# Shaping a nanobody against a Streptomyces DUF4352 protein

The target, a DUF4352 domain-containing protein from Streptomyces: MRAATALLPAVSATLLAGCGDSDSRTDGKASNTPRPSPSTESTPASPTQPTALAIGEPYRWTHPATPENVATSGISTVIGYEQPVSVRNWPADATDAENPEWIAVEVKVCNDNGDDITVFQTPWSLGFRDDTRVETRGLIGSGLPKPEYPVDGGTLRPGDCLRGKIPFVVEKGQRPDRIIYQGGEIGPVEWAVPAS

The starting binder, a nanobody: QVQLQESGGGLVQPGGSLRLSCAASGSISGIGLMGWYRQPPGKQREWVATILSNGYINYADSVKGRFAISRDNAKNTVYLQMNDLKPEDTAVYYCNALRFFYRSWGQGTQVTVSS

Predicted structure:
Amino acid sequence: MRAATALLPAVSATLLAGCGDSDSRTDGKASNTPRPSPSTESTPASPTQPTALAIGEPYRWTHPATPENVATSGISTVIGYEQPVSVRNWPADATDAENPEWIAVEVKVCNDNGDDITVFQTPWSLGFRDDTRVETRGLIGSGLPKPEYPVDGGTLRPGDCLRGKIPFVVEKGQRPDRIIYQGGEIGPVEWAVPAS
Amino acid sequence: QVQLQESGGGLVQPGGSLRLSCAASGSISGIGLMGWYRQPPGKQREWVATILSNGYINYADSVKGRFAISRDNAKNTVYLQMNDLKPEDTAVYYCNALRFFYRSWGQGTQVTVSS
Repeated sequence: MRAATALLPAVSATLLAGCGDSDSRTDGKASNTPRPSPSTESTPASPTQPTALAIGEPYRWTHPATPENVATSGISTVIGYEQPVSVRNWPADATDAENPEWIAVEVKVCNDNGDDITVFQTPWSLGFRDDTRVETRGLIGSGLPKPEYPVDGGTLRPGDCLRGKIPFVVEKGQRPDRIIYQGGEIGPVEWAVPAS
Repeated sequence: QVQLQESGGGLVQPGGSLRLSCAASGSISGIGLMGWYRQPPGKQREWVATILSNGYINYADSVKGRFAISRDNAKNTVYLQMNDLKPEDTAVYYCNALRFFYRSWGQGTQVTVSS
């Protein structure tokens, strides 16, 4: 794909060593490396048209290498949304809501290639039409929607996936319009919450 | 890229108190949670307490009411106040931090509860 530099020097030097040609034949090459990493060739996840994904649509991400980790890639997907859900053993003082209503967002995260990764809840949040956000509170305990998504971190090796439900709480009658995934250099990406 | 340094361990009698500290440095922007784990002699590492970046806190049942986790954001330091210590609390205590995909661990500090 690399366009060759169109300049070929007619370089014919006299006995004086001249830089007759400014074009370099050694530098105008297409990338001939036939093995670029898929993460380097993947279409960038562009925010230029941030249409929210439908629930079930996968989001493919890449994280570049650091001094301590190789480049890593994976897939994150919102696979389910439930509002309301029943919870047990969670009194009102576990939330800021006066009339709490519980939501379960089921997600699946897969490690495709690279290093082990740790997954946890804080990259996930809910967005509303009035530009407010609701973050996860990292709740642990019985009575939460199952299967539980790790609060404390779940290690995923390349080739492994982990699926679970993240609880959120809102004021009764409030419904988010999107689920937001963002962390480090990844995202933001959004999934649309169906109107009903 | 997050470095964690624990301090404050030591030998204490049953019923006593210790305060552990964990200072975070390096690439600390984007840490979503920090916490404490412990490894008792001959046992697997177990979770003790977590503090999320928004200040929400959770404890293991075995330490509720006796231990308190807190954070000083200006110093990027998380503390574990341990009261009413019991011989069962003897362990190496590890601080950890989760920054998006990556968990970092400190080297650990020994707590020994013995008469």

The target site combines strand residues, including W61, H63 and T118, with loops carrying F120, T122, R137, D152 and G183 to I186. It offers the binder hydrophobic surfaces, charges and exposed backbone. Numbering runs sequentially along each chain, not by an antibody scheme.

All structures and binding changes here are computed predictions, not measurements. Each candidate is built on the best design so far, the template, and only an improvement is carried forward.

## F100R and F101T

Are F100R and F101T bad news for binding? Yes, predicted binding weakens. In the binder's CDR3 loop, F100 rests against target P123, G183 and I186, while F101 meets target W61, I117 and I186 and shares a backbone hydrogen bond with T118. The candidate cannot be placed reliably. Lost hydrophobic packing is plausible, but neither replacement can be blamed alone.

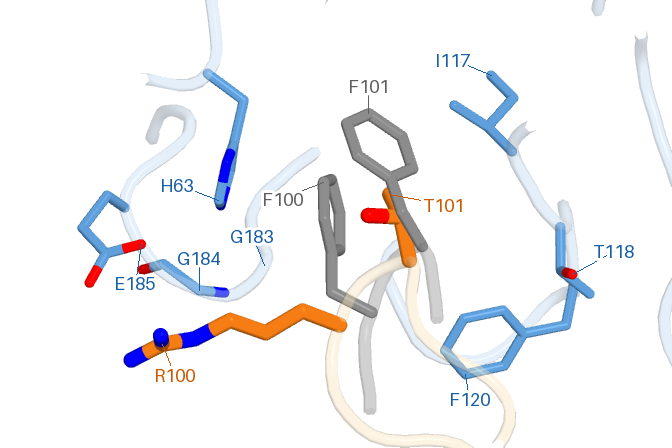
F100R and F101T overlaid on the template's pose near target H63 and I117, with old side chains gray, new ones orange and target residues blue. Each close-up shows one of several predicted models, with close polar atoms joined by dashes; only those that persist from model to model count as bonds in the text.

## L52M and L98Y

Are L52M and L98Y likely to harm binding? No, they are predicted to be neutral. In CDR2, methionine keeps leucine's contact with target T122 and adds R137 and G138. In CDR3, tyrosine keeps target T118 and F120 and adds G153. The pose shifts, and the extra contacts bring no clear gain.

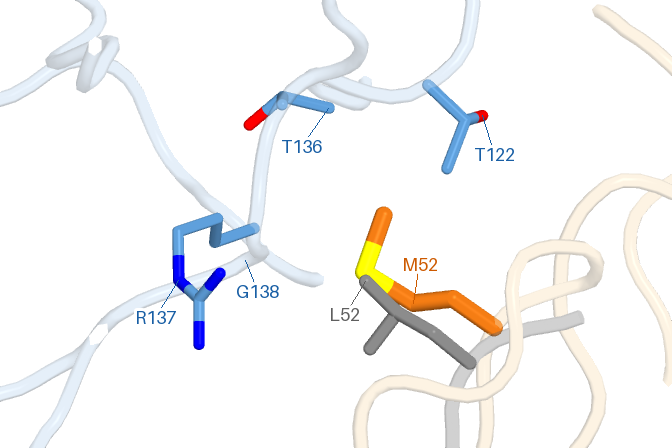
L52M beside target T122, R137 and G138.

## F100Y and R103N

Do F100Y and R103N reduce the binder's hold? Yes, the modelled hold is reduced. Tyrosine adds a hydroxyl to a packed ring, and asparagine shortens a side chain that hydrogen-bonds to target D152's backbone. Without a dependable pose, the cause stays open.

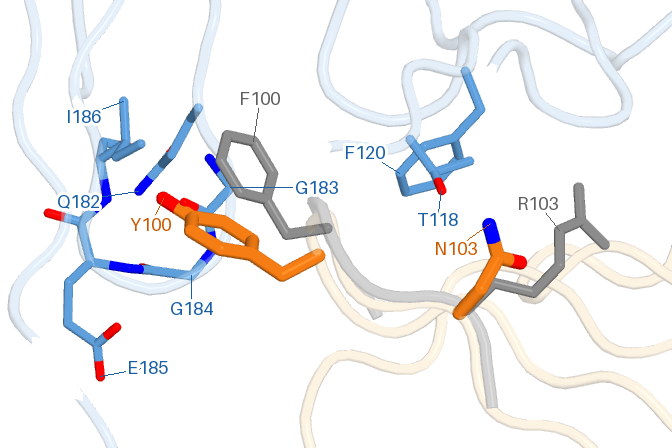
F100Y and R103N overlaid on the template's pose near target F120 and I186.

## L33D and N58G

May I ask whether L33D and N58G are bad news? Yes, predicted binding suffers. The template's L33, in CDR1, grazes target F120 and V151, and its N58, in CDR2, hydrogen-bonds to target G138's backbone. A charge beside hydrophobic residues or loss of that bond could hurt, but the new pose is uncertain.

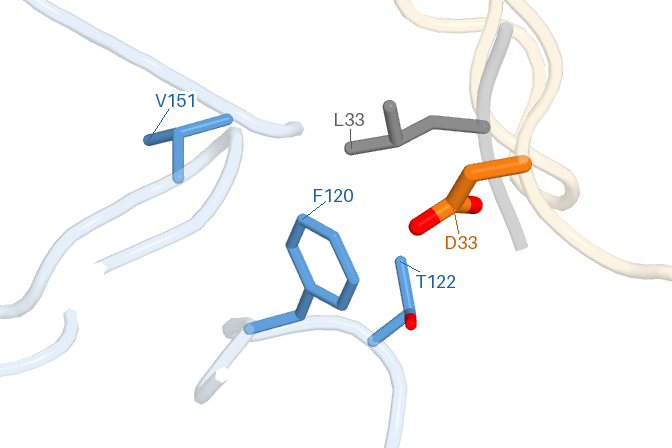
L33D beside target F120, T122 and V151.

## Y56L

Is Y56L likely to be harmful? Yes, harm to binding is predicted. This CDR2 tyrosine lies against target R137 and L139, and with leucine no trustworthy pose emerges. A flat ring may suit the arginine better than a branched chain does.

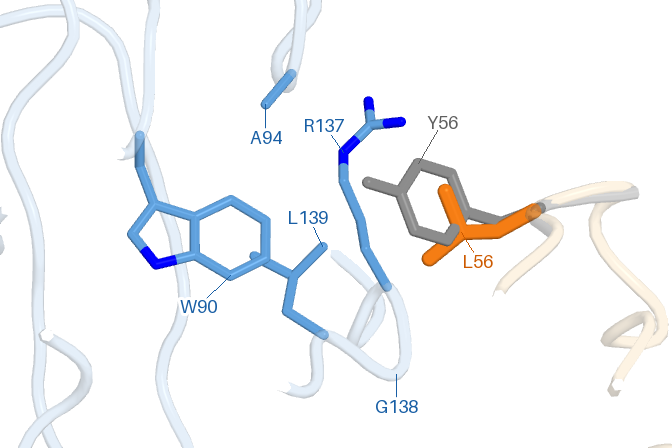
Y56L overlaid on the template's pose near target R137 and L139.

## N54G

Does N54G loosen the hold? No, the predicted hold becomes firmer, and this candidate becomes the template. The CDR2 asparagine only brushes target E135 and T136, and glycine makes no lasting contact. The contacts do not explain the gain, though glycine's flexibility may allow the accompanying shift in pose.

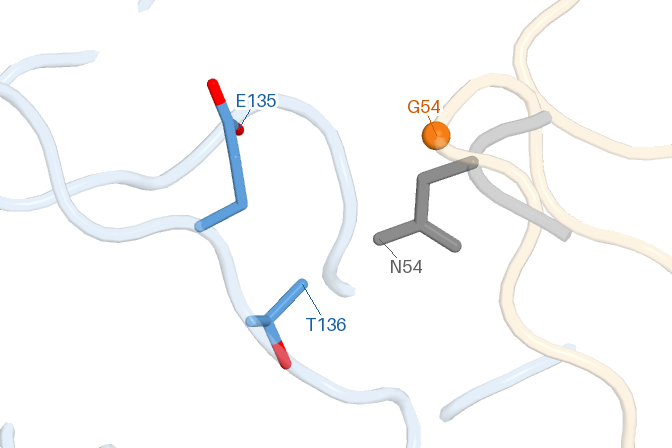
N54G beside target E135 and T136.

## F100E

Is F100E bad news for binding? No, it is very good news for predicted binding, and it joins the template. In the previous pose, phenylalanine meets target H63, G183 and G184. Glutamate lies along target H63, G184, E185 and I186, hydrogen-bonding to H63 and the backbone of E185. Those bonds, unavailable to a phenyl ring, probably explain the gain. Elsewhere, binder Y56 gains a hydrogen bond to target R137, while binder W47 leaves target I140.

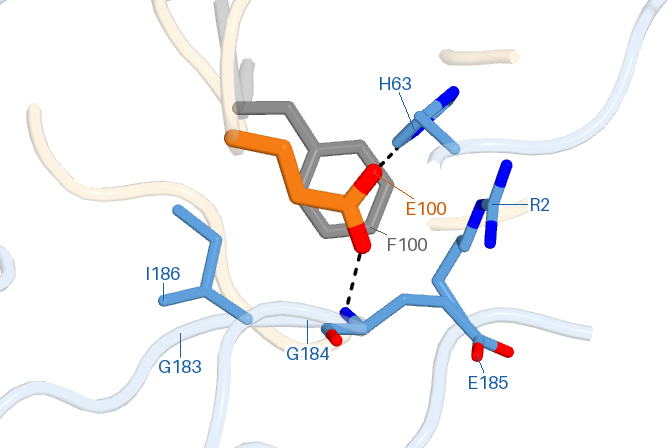
F100E among target H63, G184, E185 and I186.

## L52W

Is L52W likely to do harm? Yes, predicted binding falls sharply. Leucine touches target T122, whereas tryptophan also reaches Q121, G138 and V151. The pose moves and binder Y56 loses target T136, suggesting that the large ring displaces its surroundings.

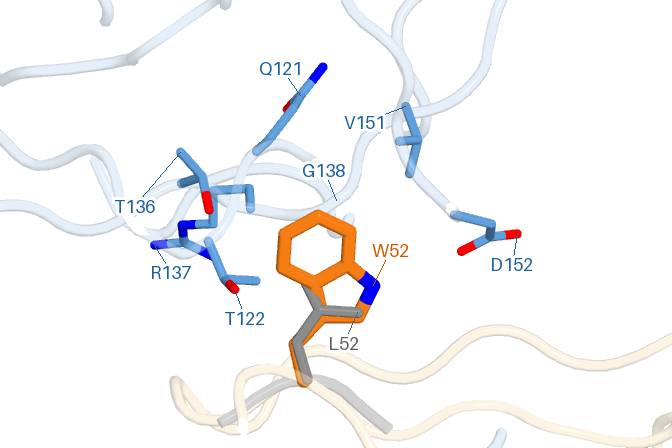
L52W among target Q121, T122, G138 and V151.

## G32H and Y102N

Do G32H and Y102N weaken the hold? Yes, the computed hold is much weaker. In CDR1, glycine skims target F120 and T122, while histidine presses on both and on P123. In CDR3, asparagine trades tyrosine's packing on target H63 and N69, and its hydrogen bond to T72, for a bond to N69. The pose shifts, and a new salt bridge from binder R99 to target E185 does not compensate. Either replacement could be responsible.

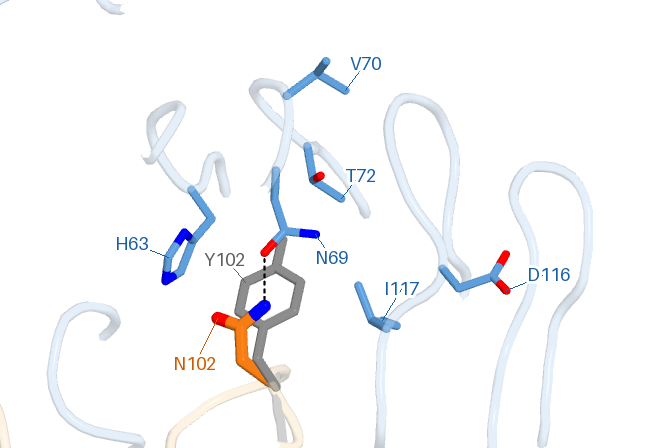
Y102N beside target H63, N69 and T72.

## S27F and G30R

Are S27F and G30R bad news? Yes, very bad news for predicted binding. Binder position 27 has no steady contact either way, and arginine at 30 gives up glycine's faint touch on target G183 and G184. Binder Y56 loses its bond to target R137, and binder E100 its packing on target E185. The damage may be indirect, and its source is unclear.

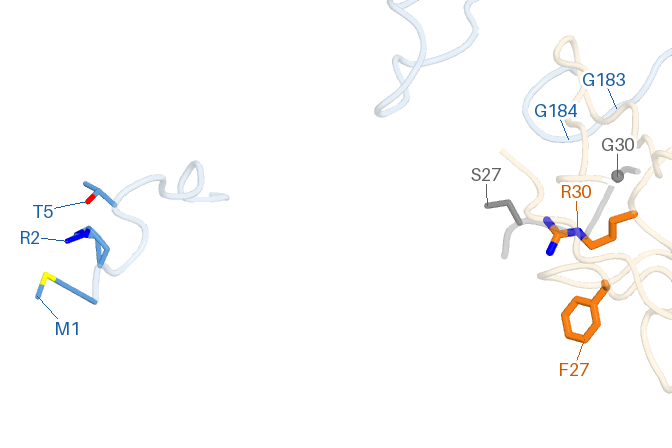
S27F and G30R with target R2, G183 and G184.

## G32F and L33F

Are G32F and L33F likely to be harmful? Yes, the predicted harm is large. Binder position 33 keeps target F120, while the new ring at 32 meets target T122, P123, G183 and I186. The pose changes and binder L52 loses target T122. Crowding at 32 is plausible, though this pair cannot establish it.

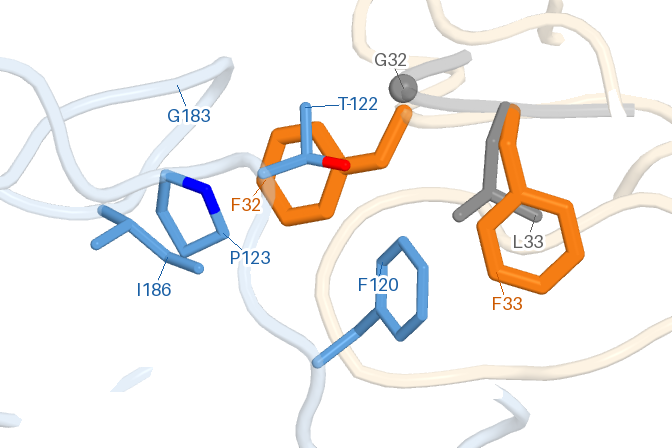
G32F and L33F near target F120, T122 and P123, with the template overlaid on the new pose.

## T50N and L98I

If you don't mind my asking, do T50N and L98I reduce the hold? No, the modelled hold becomes firmer, and both enter the template. In CDR2, threonine hardly reaches target D152, but asparagine hydrogen-bonds to it. Isoleucine retains leucine's contacts with target T118 and F120. Binder L33 and W47 gain packing, while binder L52 loses some and Y56 loses its bond to target R137. An amide suits the aspartate, but neither replacement is tested alone.

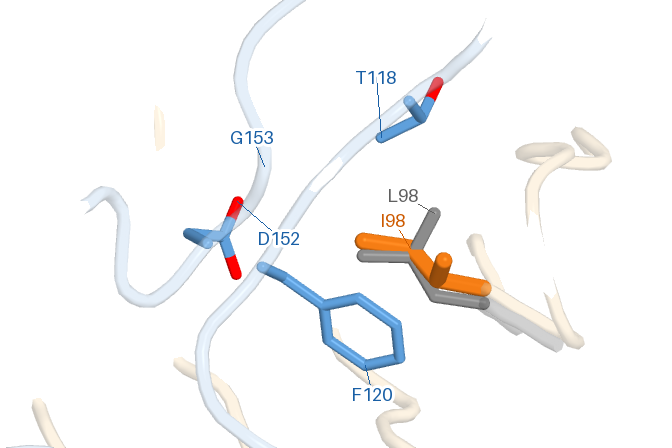
L98I beside target T118, F120 and D152.

## E100R

Is E100R bad news for binding? Yes, predicted binding is far worse. Arginine still touches target G184 and E185 but loses the hydrogen bonds to H63 and the E185 backbone. Glutamate is favored despite sitting near that acidic residue, so hydrogen bonding apparently outweighs simple charge matching.

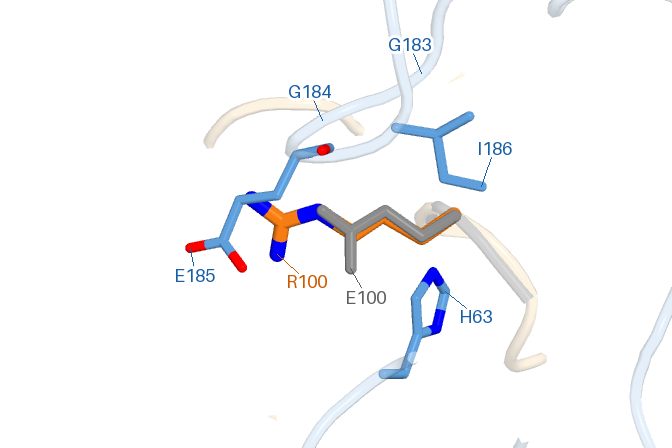
E100R beside target H63, G184 and E185.

## G32F

Is G32F alone likely to be harmful? Yes, expected binding drops steeply. The template's glycine now makes a backbone hydrogen bond to target T122. Phenylalanine instead packs against target F120, T122, P123 and G183, and the pose shifts, separating binder L33 from target F120 and binder E100 from target I186. There seems to be little room here, consistent with both earlier candidates that enlarge this position.

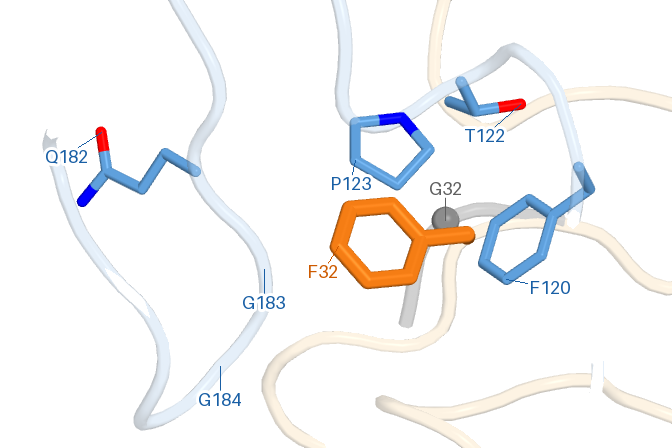
G32F among target F120, T122, P123 and G183.

## I98Q

Does I98Q reduce the hold? Yes, the predicted hold is greatly reduced. Glutamine keeps target F120 and bonds to the backbone of V151, but loses T118. As the pose moves, binder G32 loses its hydrogen bond and binder L33 its packing. Since leucine, isoleucine and tyrosine are all accommodated, this spot probably prefers hydrophobic surface.

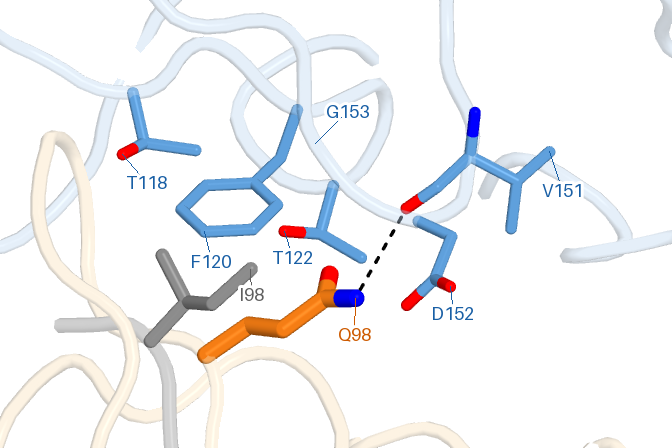
I98Q beside target T118, F120 and V151.

## Y56Q

Is Y56Q bad news? Yes, computed binding declines. Tyrosine covers target T136 and R137, whereas glutamine keeps only R137, in an altered pose. With leucine also falling short, the broad ring appears to matter.

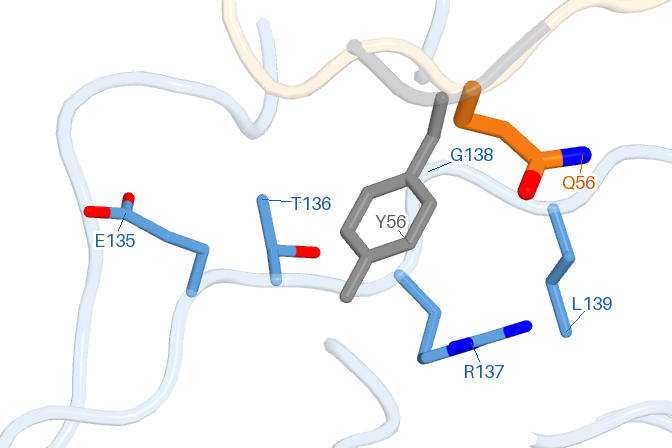
Y56Q beside target T136 and R137.

## L52F

Is L52F likely to harm binding? Yes, it is predicted to be harmful. Leucine now sits lightly against target T122 and T136 to G138, while phenylalanine presses on G138 and V151. As with tryptophan, a rigid ring may fit poorly where flexible methionine is tolerated.

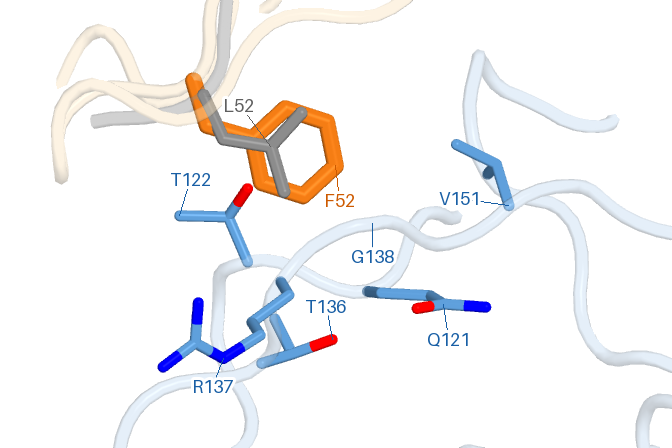
L52F among target T122, G138 and V151.

## S53G and I57Y

Do S53G and I57Y loosen the hold? No, the predicted hold is about the same, so the template stays. In CDR2, glycine drops serine's slight contact with target T122, and position 57 engages the target steadily in neither form. The pose shifts and binder Y56 loses target T136, without evident cost.

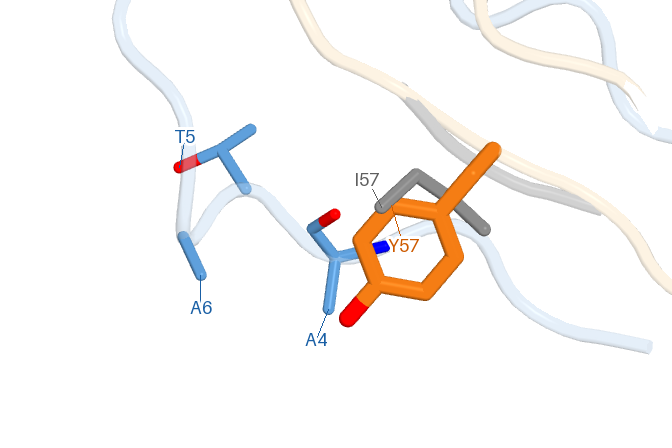
I57Y with target A4, T5 and A6.

## What this target wants from a binder

The best design carries T50N, N54G, L98I and F100E, and its predicted binding is far better than the starting design's: QVQLQESGGGLVQPGGSLRLSCAASGSISGIGLMGWYRQPPGKQREWVANILSGGYINYADSVKGRFAISRDNAKNTVYLQMNDLKPEDTAVYYCNAIREFYRSWGQGTQVTVSS

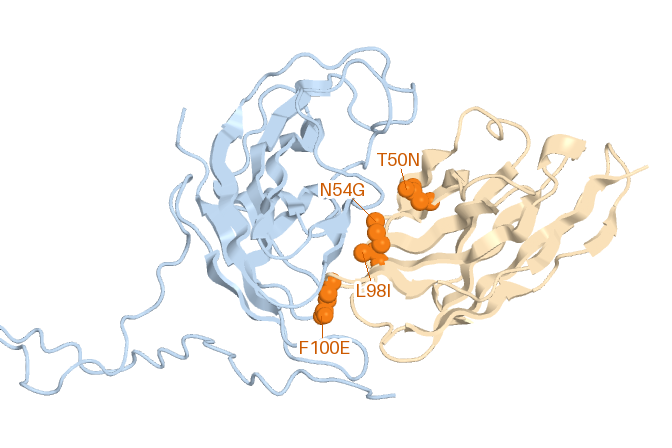
The final complex, with the target pale blue, the binder pale orange and side chains that differ from the start as orange spheres.

In CDR3, the predictions favor glutamate at 100, bonding to target H63 and the E185 backbone, and a hydrophobic residue such as isoleucine at 98, over target T118 and F120. Binder F101 covers the patch around target W61, and binder Y102 bonds to target T72, although neither is varied alone. Target D152 gathers hydrogen bonds from binder Y37, W47, N50 and R103, the last also forming a salt bridge.

In the binder's other loops, the predictions favor glycine at 32 and 54, a non-aromatic residue such as leucine at 52, and tyrosine at 56. They disfavor bulk at 32, rings at 52, loss of the ring at 56, glutamine at 98 and arginine at 100, even where the replacement touches more of the target.